Interviewer: The target is a DUF4279 domain-containing protein from Leptonema: MSESTGWAVFLIQGRNLSTEQLESALHMKPDFLREGRDGMRHWQLNSRLSGRHSINEHVEDLLKRLLPVRKAVRSLPAGLEARFICSVITRNISRGSFELPGNLLLLIGSLQCVLEVHFDVTED

The starting minibinder is: MNEERLRVVLVNDDGIVMNHEPPPSPEALRRRARELGLKPGVADEEGYARPVSMEEAERVLEAILR

Co-folded model of the target and the binder:
């Protein structure tokens, strides 16, 4: 059982992002797309887990989909950047933490992805 | 109906979809948004997602559930 709770997503972003090019390279369609700030396009995968799961479980599920195409993720066209975004949710406290096991950190690094972490405090 | 095949989702402050499990009711949608600190959004069939007001998200959800 992971010691953290929240969400994780995988995001490719860039201004000249082509969904057709990414589908050809990655052999998958995105779960979500968005035109972000400054014309930045987002290509996103979410874990397929439902309900309440740890951040570690979400990362593991994403890695199952991404490791078969690791070379393509490492070789994205110029201008595209890949990252994992982990959102840590805490309740009624201003400080939180989460842990990723070393093996997950190594696998994320092997994809040459940025790891971005958000901490959000919610109140009842 | 004239509703498209939209999905109701929950997004963070940057509009990134964080939770996409379909809510079973408008009340569940409001509860999840509050509990997770997320905002409502809608996504189309291709996955293009945008934030919307809670009122609009509830209307879309009611149309989907009808």

Designer: All structures and outcomes here are computed predictions, with no experimental check.

Interviewer: Is the binder with p.Ile16Val and p.Val17Leu an improvement or a regression over its parent, the starting design?

Designer: A large predicted regression. In the parent, binder Ile16 lightly brushes target Val9, Leu11, His42, Gln44 and Ile85. Binder Val17 rests on target Phe32 and makes backbone hydrogen bonds to target Gln44 and Asn46. The edited binder has no reliable placement, which suggests this loop is sensitive to shape, though either edit could be responsible.

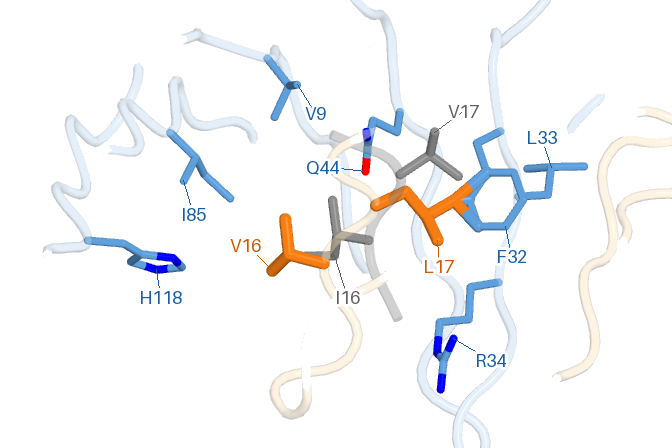
Binder edits p.Ile16Val and p.Val17Leu, old side chains gray and new ones orange, with target residues including Val9, Phe32 and Gln44 in blue. Throughout, dashed lines are the polar contacts of just the one model drawn; the description keeps to bonds found in a majority of the models.

Interviewer: Would p.Glu46Asp with p.Tyr48Lys be a step backward?

Designer: Yes, predicted binding worsens, so the parent stays. Binder Tyr48 lies against target Leu33 and hydrogen-bonds to target Arg41. Lysine only grazes that leucine and loses the bond, and its positive charge may suit the arginine poorly. Binder position 46 also loses its faint touch on target Leu33. New contacts from binder Leu36 to target Thr5 and Ile89 do not compensate.

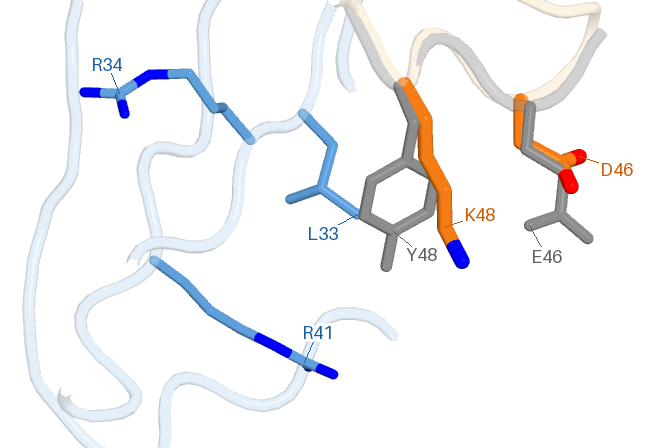
Edits p.Glu46Asp and p.Tyr48Lys with target Leu33, Arg34 and Arg41.

Interviewer: Do p.Asp14Leu and p.Tyr48Arg favour binding or disfavour it?

Designer: They strongly disfavour it in the prediction. The parent has a backbone hydrogen bond from binder Asp14 to target Arg34, along with the tyrosine's contacts, but this design finds no dependable pose. Removing a negative charge and adding a positive one near target Arg34 and Arg41 may be the difficulty.

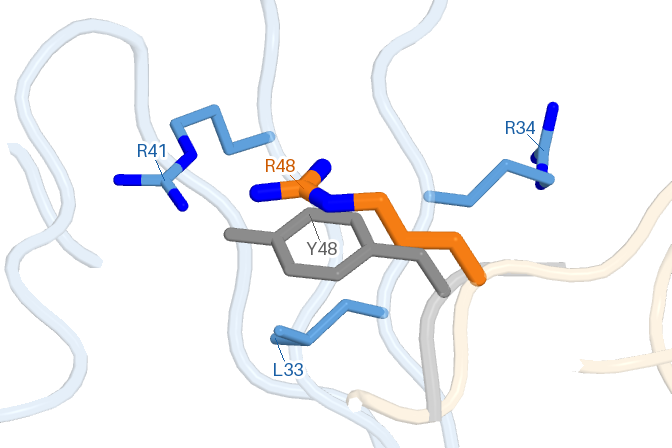
Edit p.Tyr48Arg with target Leu33, Arg34 and Arg41.

Interviewer: What is the impact of p.Arg7Gln and p.Glu35His on binding strength?

Designer: Predicted strength is essentially unaffected, and neither edit is kept. Glutamine at binder position 7 leans on target Phe32 as arginine does. Binder Glu35 only skims target Arg52, Arg91 and Thr122, while histidine sits against Arg91 and hydrogen-bonds to it. That closer contact brings no net gain for the pair.

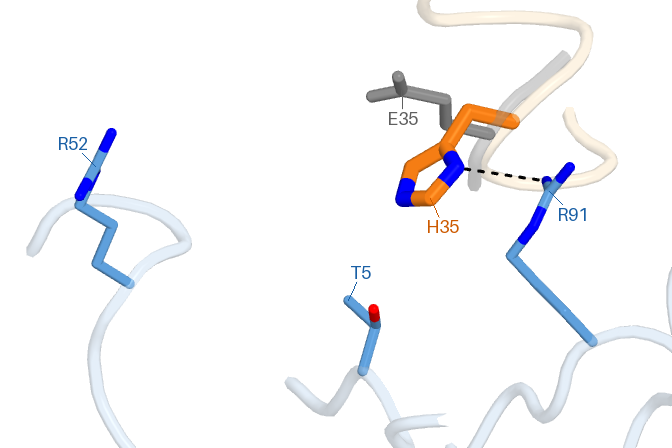
Edit p.Glu35His with target Thr5, Arg52 and Arg91.

Interviewer: Is the design with p.His20Tyr and p.Tyr48Val a stronger binder than the parent, or a weaker one?

Designer: A much weaker one, as modelled. Binder Tyr20 keeps histidine's contacts with target Phe32 and Asn46 and its bond to the backbone of target Ser47, while binder Leu36 gains target Ile89. But binder Val48 hardly reaches target Leu33 and loses the bond to target Arg41. That makes position 48 the likelier cause, although it is not tested alone.

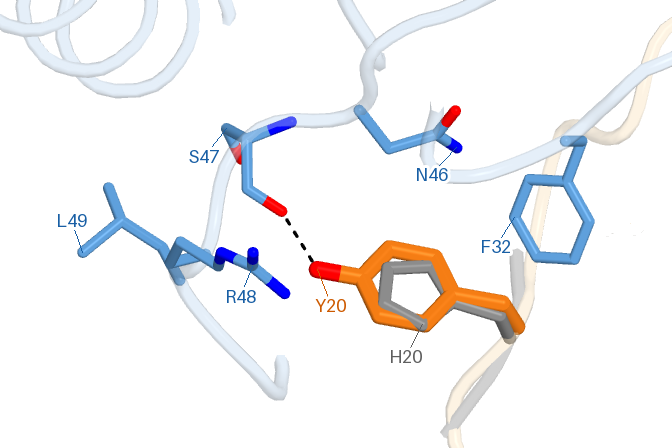
Edit p.His20Tyr with target Phe32, Asn46 and Ser47.

Interviewer: Would you expect p.Gly47Met to help the binder engage the target?

Designer: No, it should hinder engagement severely. Binder Gly47 sits in a strand and pairs backbone to backbone with target Leu33. With methionine, no convincing complex emerges. Glycine fits tight spaces and adopts backbone angles that other residues resist, and the pairing may rely on either property.

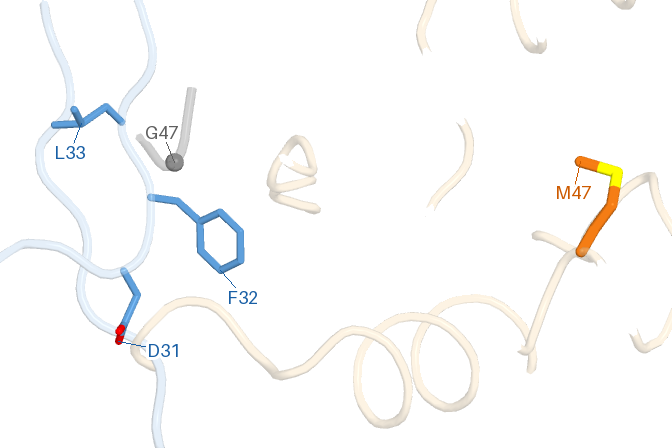
Edit p.Gly47Met, laid onto the parent's pose, with target Asp31, Phe32 and Leu33.

Interviewer: Are p.Gly15Gln and p.Met18Ser an improvement or a regression?

Designer: A predicted regression. Binder Gln15 turns a glancing contact with target Arg34 into packing and a hydrogen bond. Binder Met18 covers target Trp7 and Val9, whereas serine keeps the tryptophan, loses the valine and adds a backbone bond to target Asn46. Binder Asn12 and Ile16 also reach that tryptophan.

However, binder Asp14 loses its bond to target Arg34 and lies near the like-charged target Glu116, and binder His20 comes off target Phe32 and Asn46. The rearrangement appears to cost more than it gains.

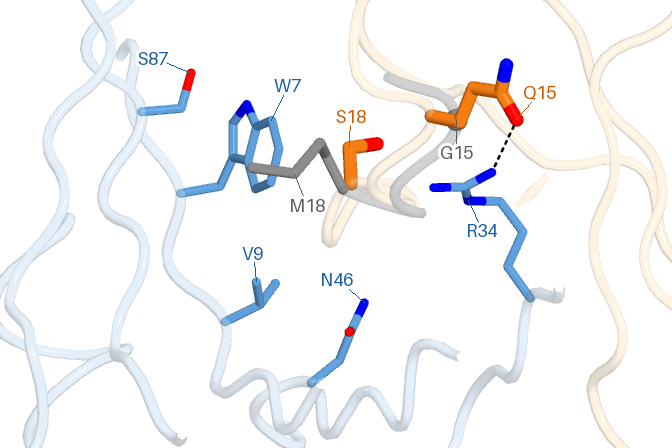
Edits p.Gly15Gln and p.Met18Ser with target Trp7, Val9, Arg34 and Asn46.

Interviewer: Would p.Ile16Ala with p.Glu46Asp be a step backward?

Designer: Yes, computed binding worsens greatly, and the binder's placement becomes uncertain. In the parent, binder Glu46 just brushes target Leu33, and binder Ile16 reaches toward the hydrophobic target Val9, Leu11 and Ile85. Alanine may be too short to cover that patch, but the aspartate could contribute too.

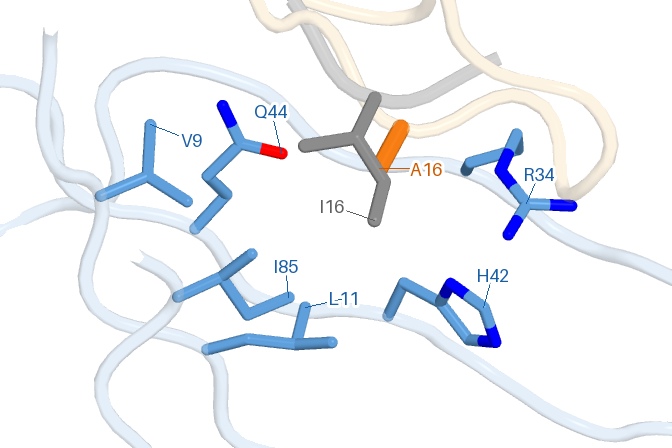
Edit p.Ile16Ala with target Val9, Leu11 and Ile85.

Interviewer: Does p.Ile16Gly alone favour binding or disfavour it?

Designer: It strongly disfavours predicted binding, again leaving no trustworthy pose. This isolates binder Ile16, which matters more than its light contacts suggest. Its branched side chain may both cover the target patch and steady the loop, and glycine would do neither.

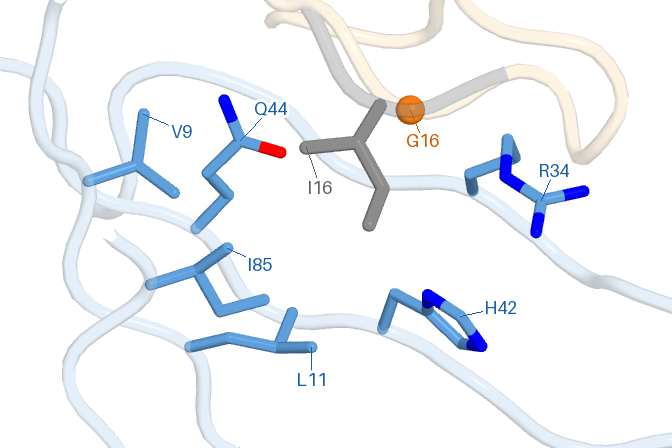
Edit p.Ile16Gly with target Val9, Leu11, His42, Gln44 and Ile85.

Interviewer: How do p.Ala43Thr and p.Gly47Met affect binding strength?

Designer: Predicted strength decreases sharply. The parent sets binder Ala43 against target Phe32 and binder Gly47 alongside target Leu33, but this design cannot be placed reliably. The methionine is very damaging alone, so the result says little about threonine.

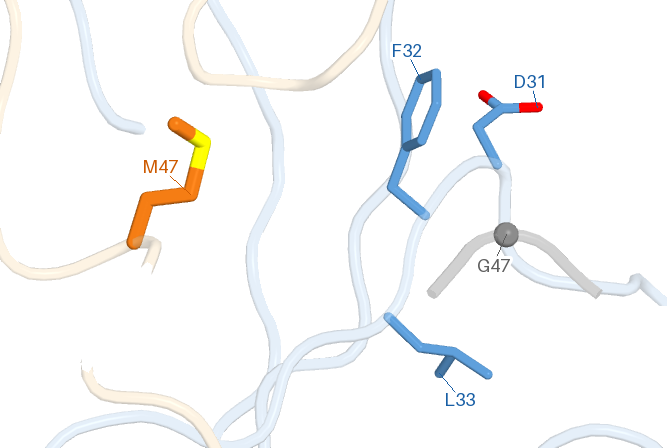
Edit p.Gly47Met, overlaid on the parent's pose, with target Asp31, Phe32 and Leu33.

Interviewer: Do p.Arg7Gly and p.Glu35Val make a stronger binder or a weaker one?

Designer: A weaker one, by prediction. Glycine gives up the contact between binder Arg7 and target Phe32, and binder His20 loses its bond to target Ser47. Binder Val35 gains a backbone bond to target Thr122, which glutamate only skims, and binder Leu36 reaches target Ile89. Uncovering the phenylalanine may outweigh those gains.

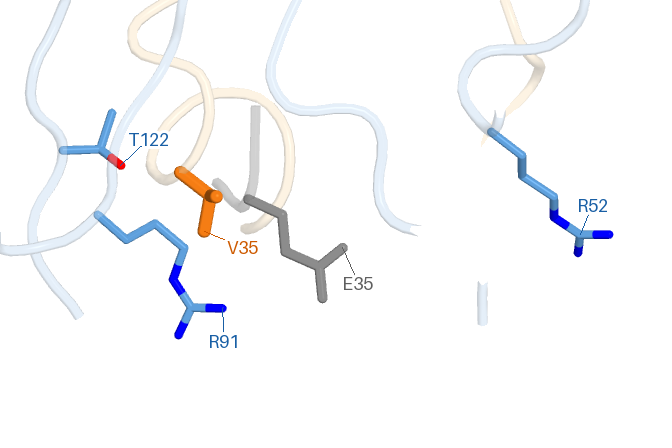
Edit p.Glu35Val with target Arg52, Arg91 and Thr122.

Interviewer: Would you expect p.Arg7Trp and p.Val9Leu to help engagement?

Designer: No, they should hinder it, so the starting design remains the parent. Binder Leu9 meets target Phe32 as valine does, but binder Trp7 loses arginine's contact with that ring and finds no lasting replacement. Two bulkier neighbours on one strand may not fit together here.

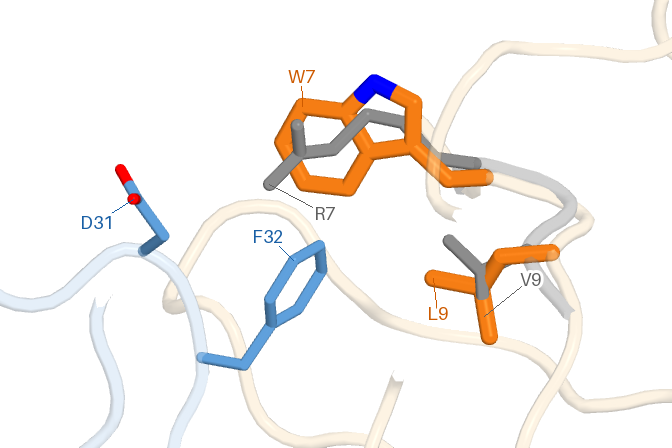
Edits p.Arg7Trp and p.Val9Leu with target Asp31 and Phe32.

Interviewer: Is p.Ala49Val an improvement or a regression?

Designer: A predicted improvement, and this design becomes the parent. Binder Val49 keeps alanine's backbone pairing with target Leu33 and adds contact with target Phe32. Valine suits strands and offers the ring more hydrophobic surface, which plausibly explains the gain. Elsewhere, binder Glu35 forms a salt bridge with target Arg91, and binder Leu36 meets target Ile89.

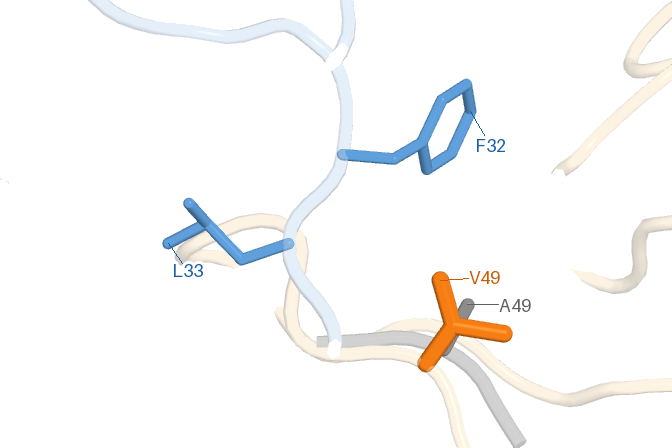
Edit p.Ala49Val with target Phe32 and Leu33.

Interviewer: Would adding p.Met18Leu and p.Pro23Ala be a step backward?

Designer: No, a predicted step forward, and both are kept. In this parent, binder Met18 rests on target Trp7, and leucine extends that contact to target Ser87. Binder Leu38 takes over target Ile89 from binder Leu36, while the salt bridge disappears. Leucine may fit this surface better. Binder position 23 has no steady target contact before or after, but could act through loop shape.

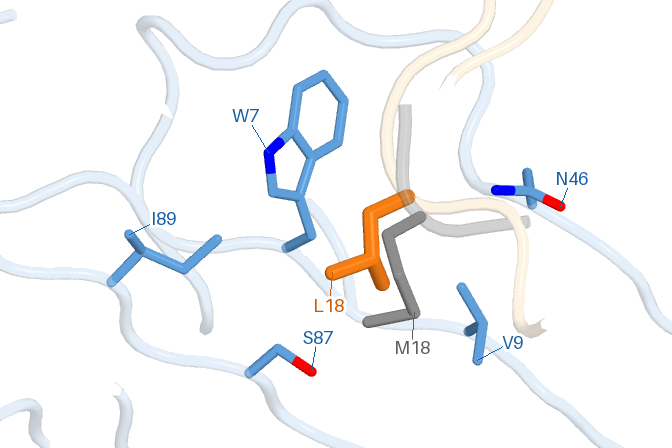
Edit p.Met18Leu with target Trp7, Ser87 and Ile89.

Interviewer: Do p.Val17Tyr and p.Gly47Leu favour binding or disfavour it?

Designer: They heavily disfavour modelled binding and are dropped. No credible pose remains. Tyrosine may crowd the spot where binder Val17 meets target Phe32, Gln44 and Asn46. Leucine, like methionine, may disturb the pairing of binder position 47 with target Leu33.

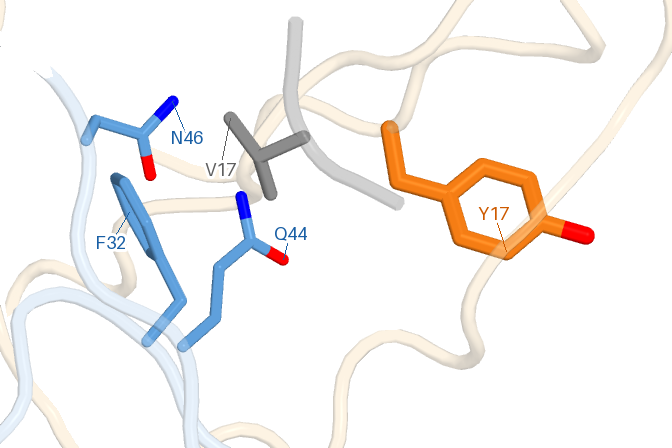
Edit p.Val17Tyr, laid onto the parent's pose, with target Phe32, Gln44 and Asn46.

Interviewer: What impact do p.Asn19Asp and p.Pro26Val have on binding strength?

Designer: Predicted strength increases, and both join the parent. Binder Asn19 only grazes target Trp7 by this stage, whereas aspartate settles against it. The salt bridge from binder Glu35 to target Arg91 also returns. Binder position 26, in the helix, makes no lasting target contact either way, so any effect there is probably indirect. Neither edit can take sole credit.

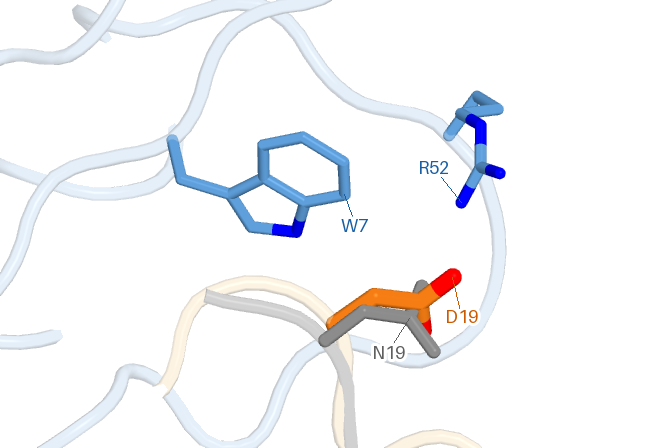
Edit p.Asn19Asp with target Trp7 and Arg52.

Interviewer: Does p.Val49Thr give a stronger binder than the parent, or a weaker one?

Designer: Neither; it is predicted to bind about equally, and valine stays. Threonine keeps the backbone bond to target Leu33 but loses the packing against target Phe32. That contact may therefore not be the whole reason valine helps. Both residues branch at the beta carbon, so support for the strand could matter too.

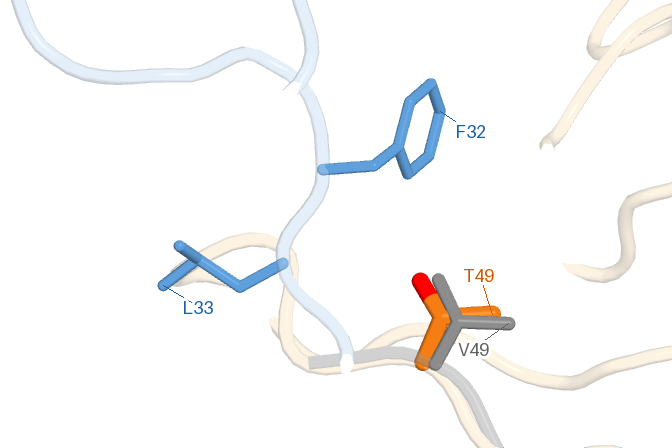
Edit p.Val49Thr with target Phe32 and Leu33.

Interviewer: Which design is best overall?

Designer: The one carrying p.Met18Leu, p.Asn19Asp, p.Pro23Ala, p.Pro26Val and p.Ala49Val. It is predicted to bind far better than the start, with a confidently modelled interface.

Its sequence is: MNEERLRVVLVNDDGIVLDHEPAPSVEALRRRARELGLKPGVADEEGYVRPVSMEEAERVLEAILR

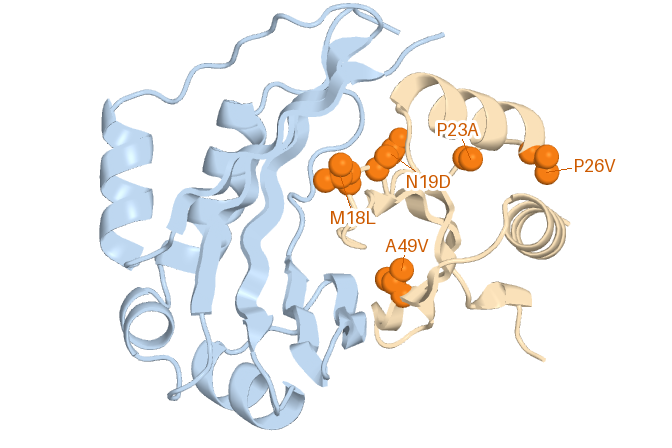
The whole final complex, with the target pale blue, the binder pale orange and side chains that differ from the start as orange spheres.

Interviewer: What does this target want from a binder?

Designer: The predictions favour covering two aromatic residues and pairing with a strand. Target Phe32 is surrounded by binder Arg7, Val9, Val17, His20, Ala43 and Val49, mostly compact hydrophobic side chains, with glutamine apparently tolerated at position 7. Target Trp7 is met by binder Leu18, Asp19 and Leu36. Binder Leu38 adds hydrophobic contact with target Ile89, and binder Glu35 pairs with target Arg91, though that salt bridge seems optional.

Along target Leu33, the favoured binder strand has glycine at 47, tyrosine at 48 and a beta-branched residue at 49. In the binder's loop, the predictions favour isoleucine at 16 despite its light contacts.

The clearest things to avoid are a bulky side chain at binder position 47 and removing the side chain at 16. Paired edits also argue, less directly, against replacing binder Tyr48, enlarging binder Val17, or putting serine at 18 or glycine or tryptophan at 7.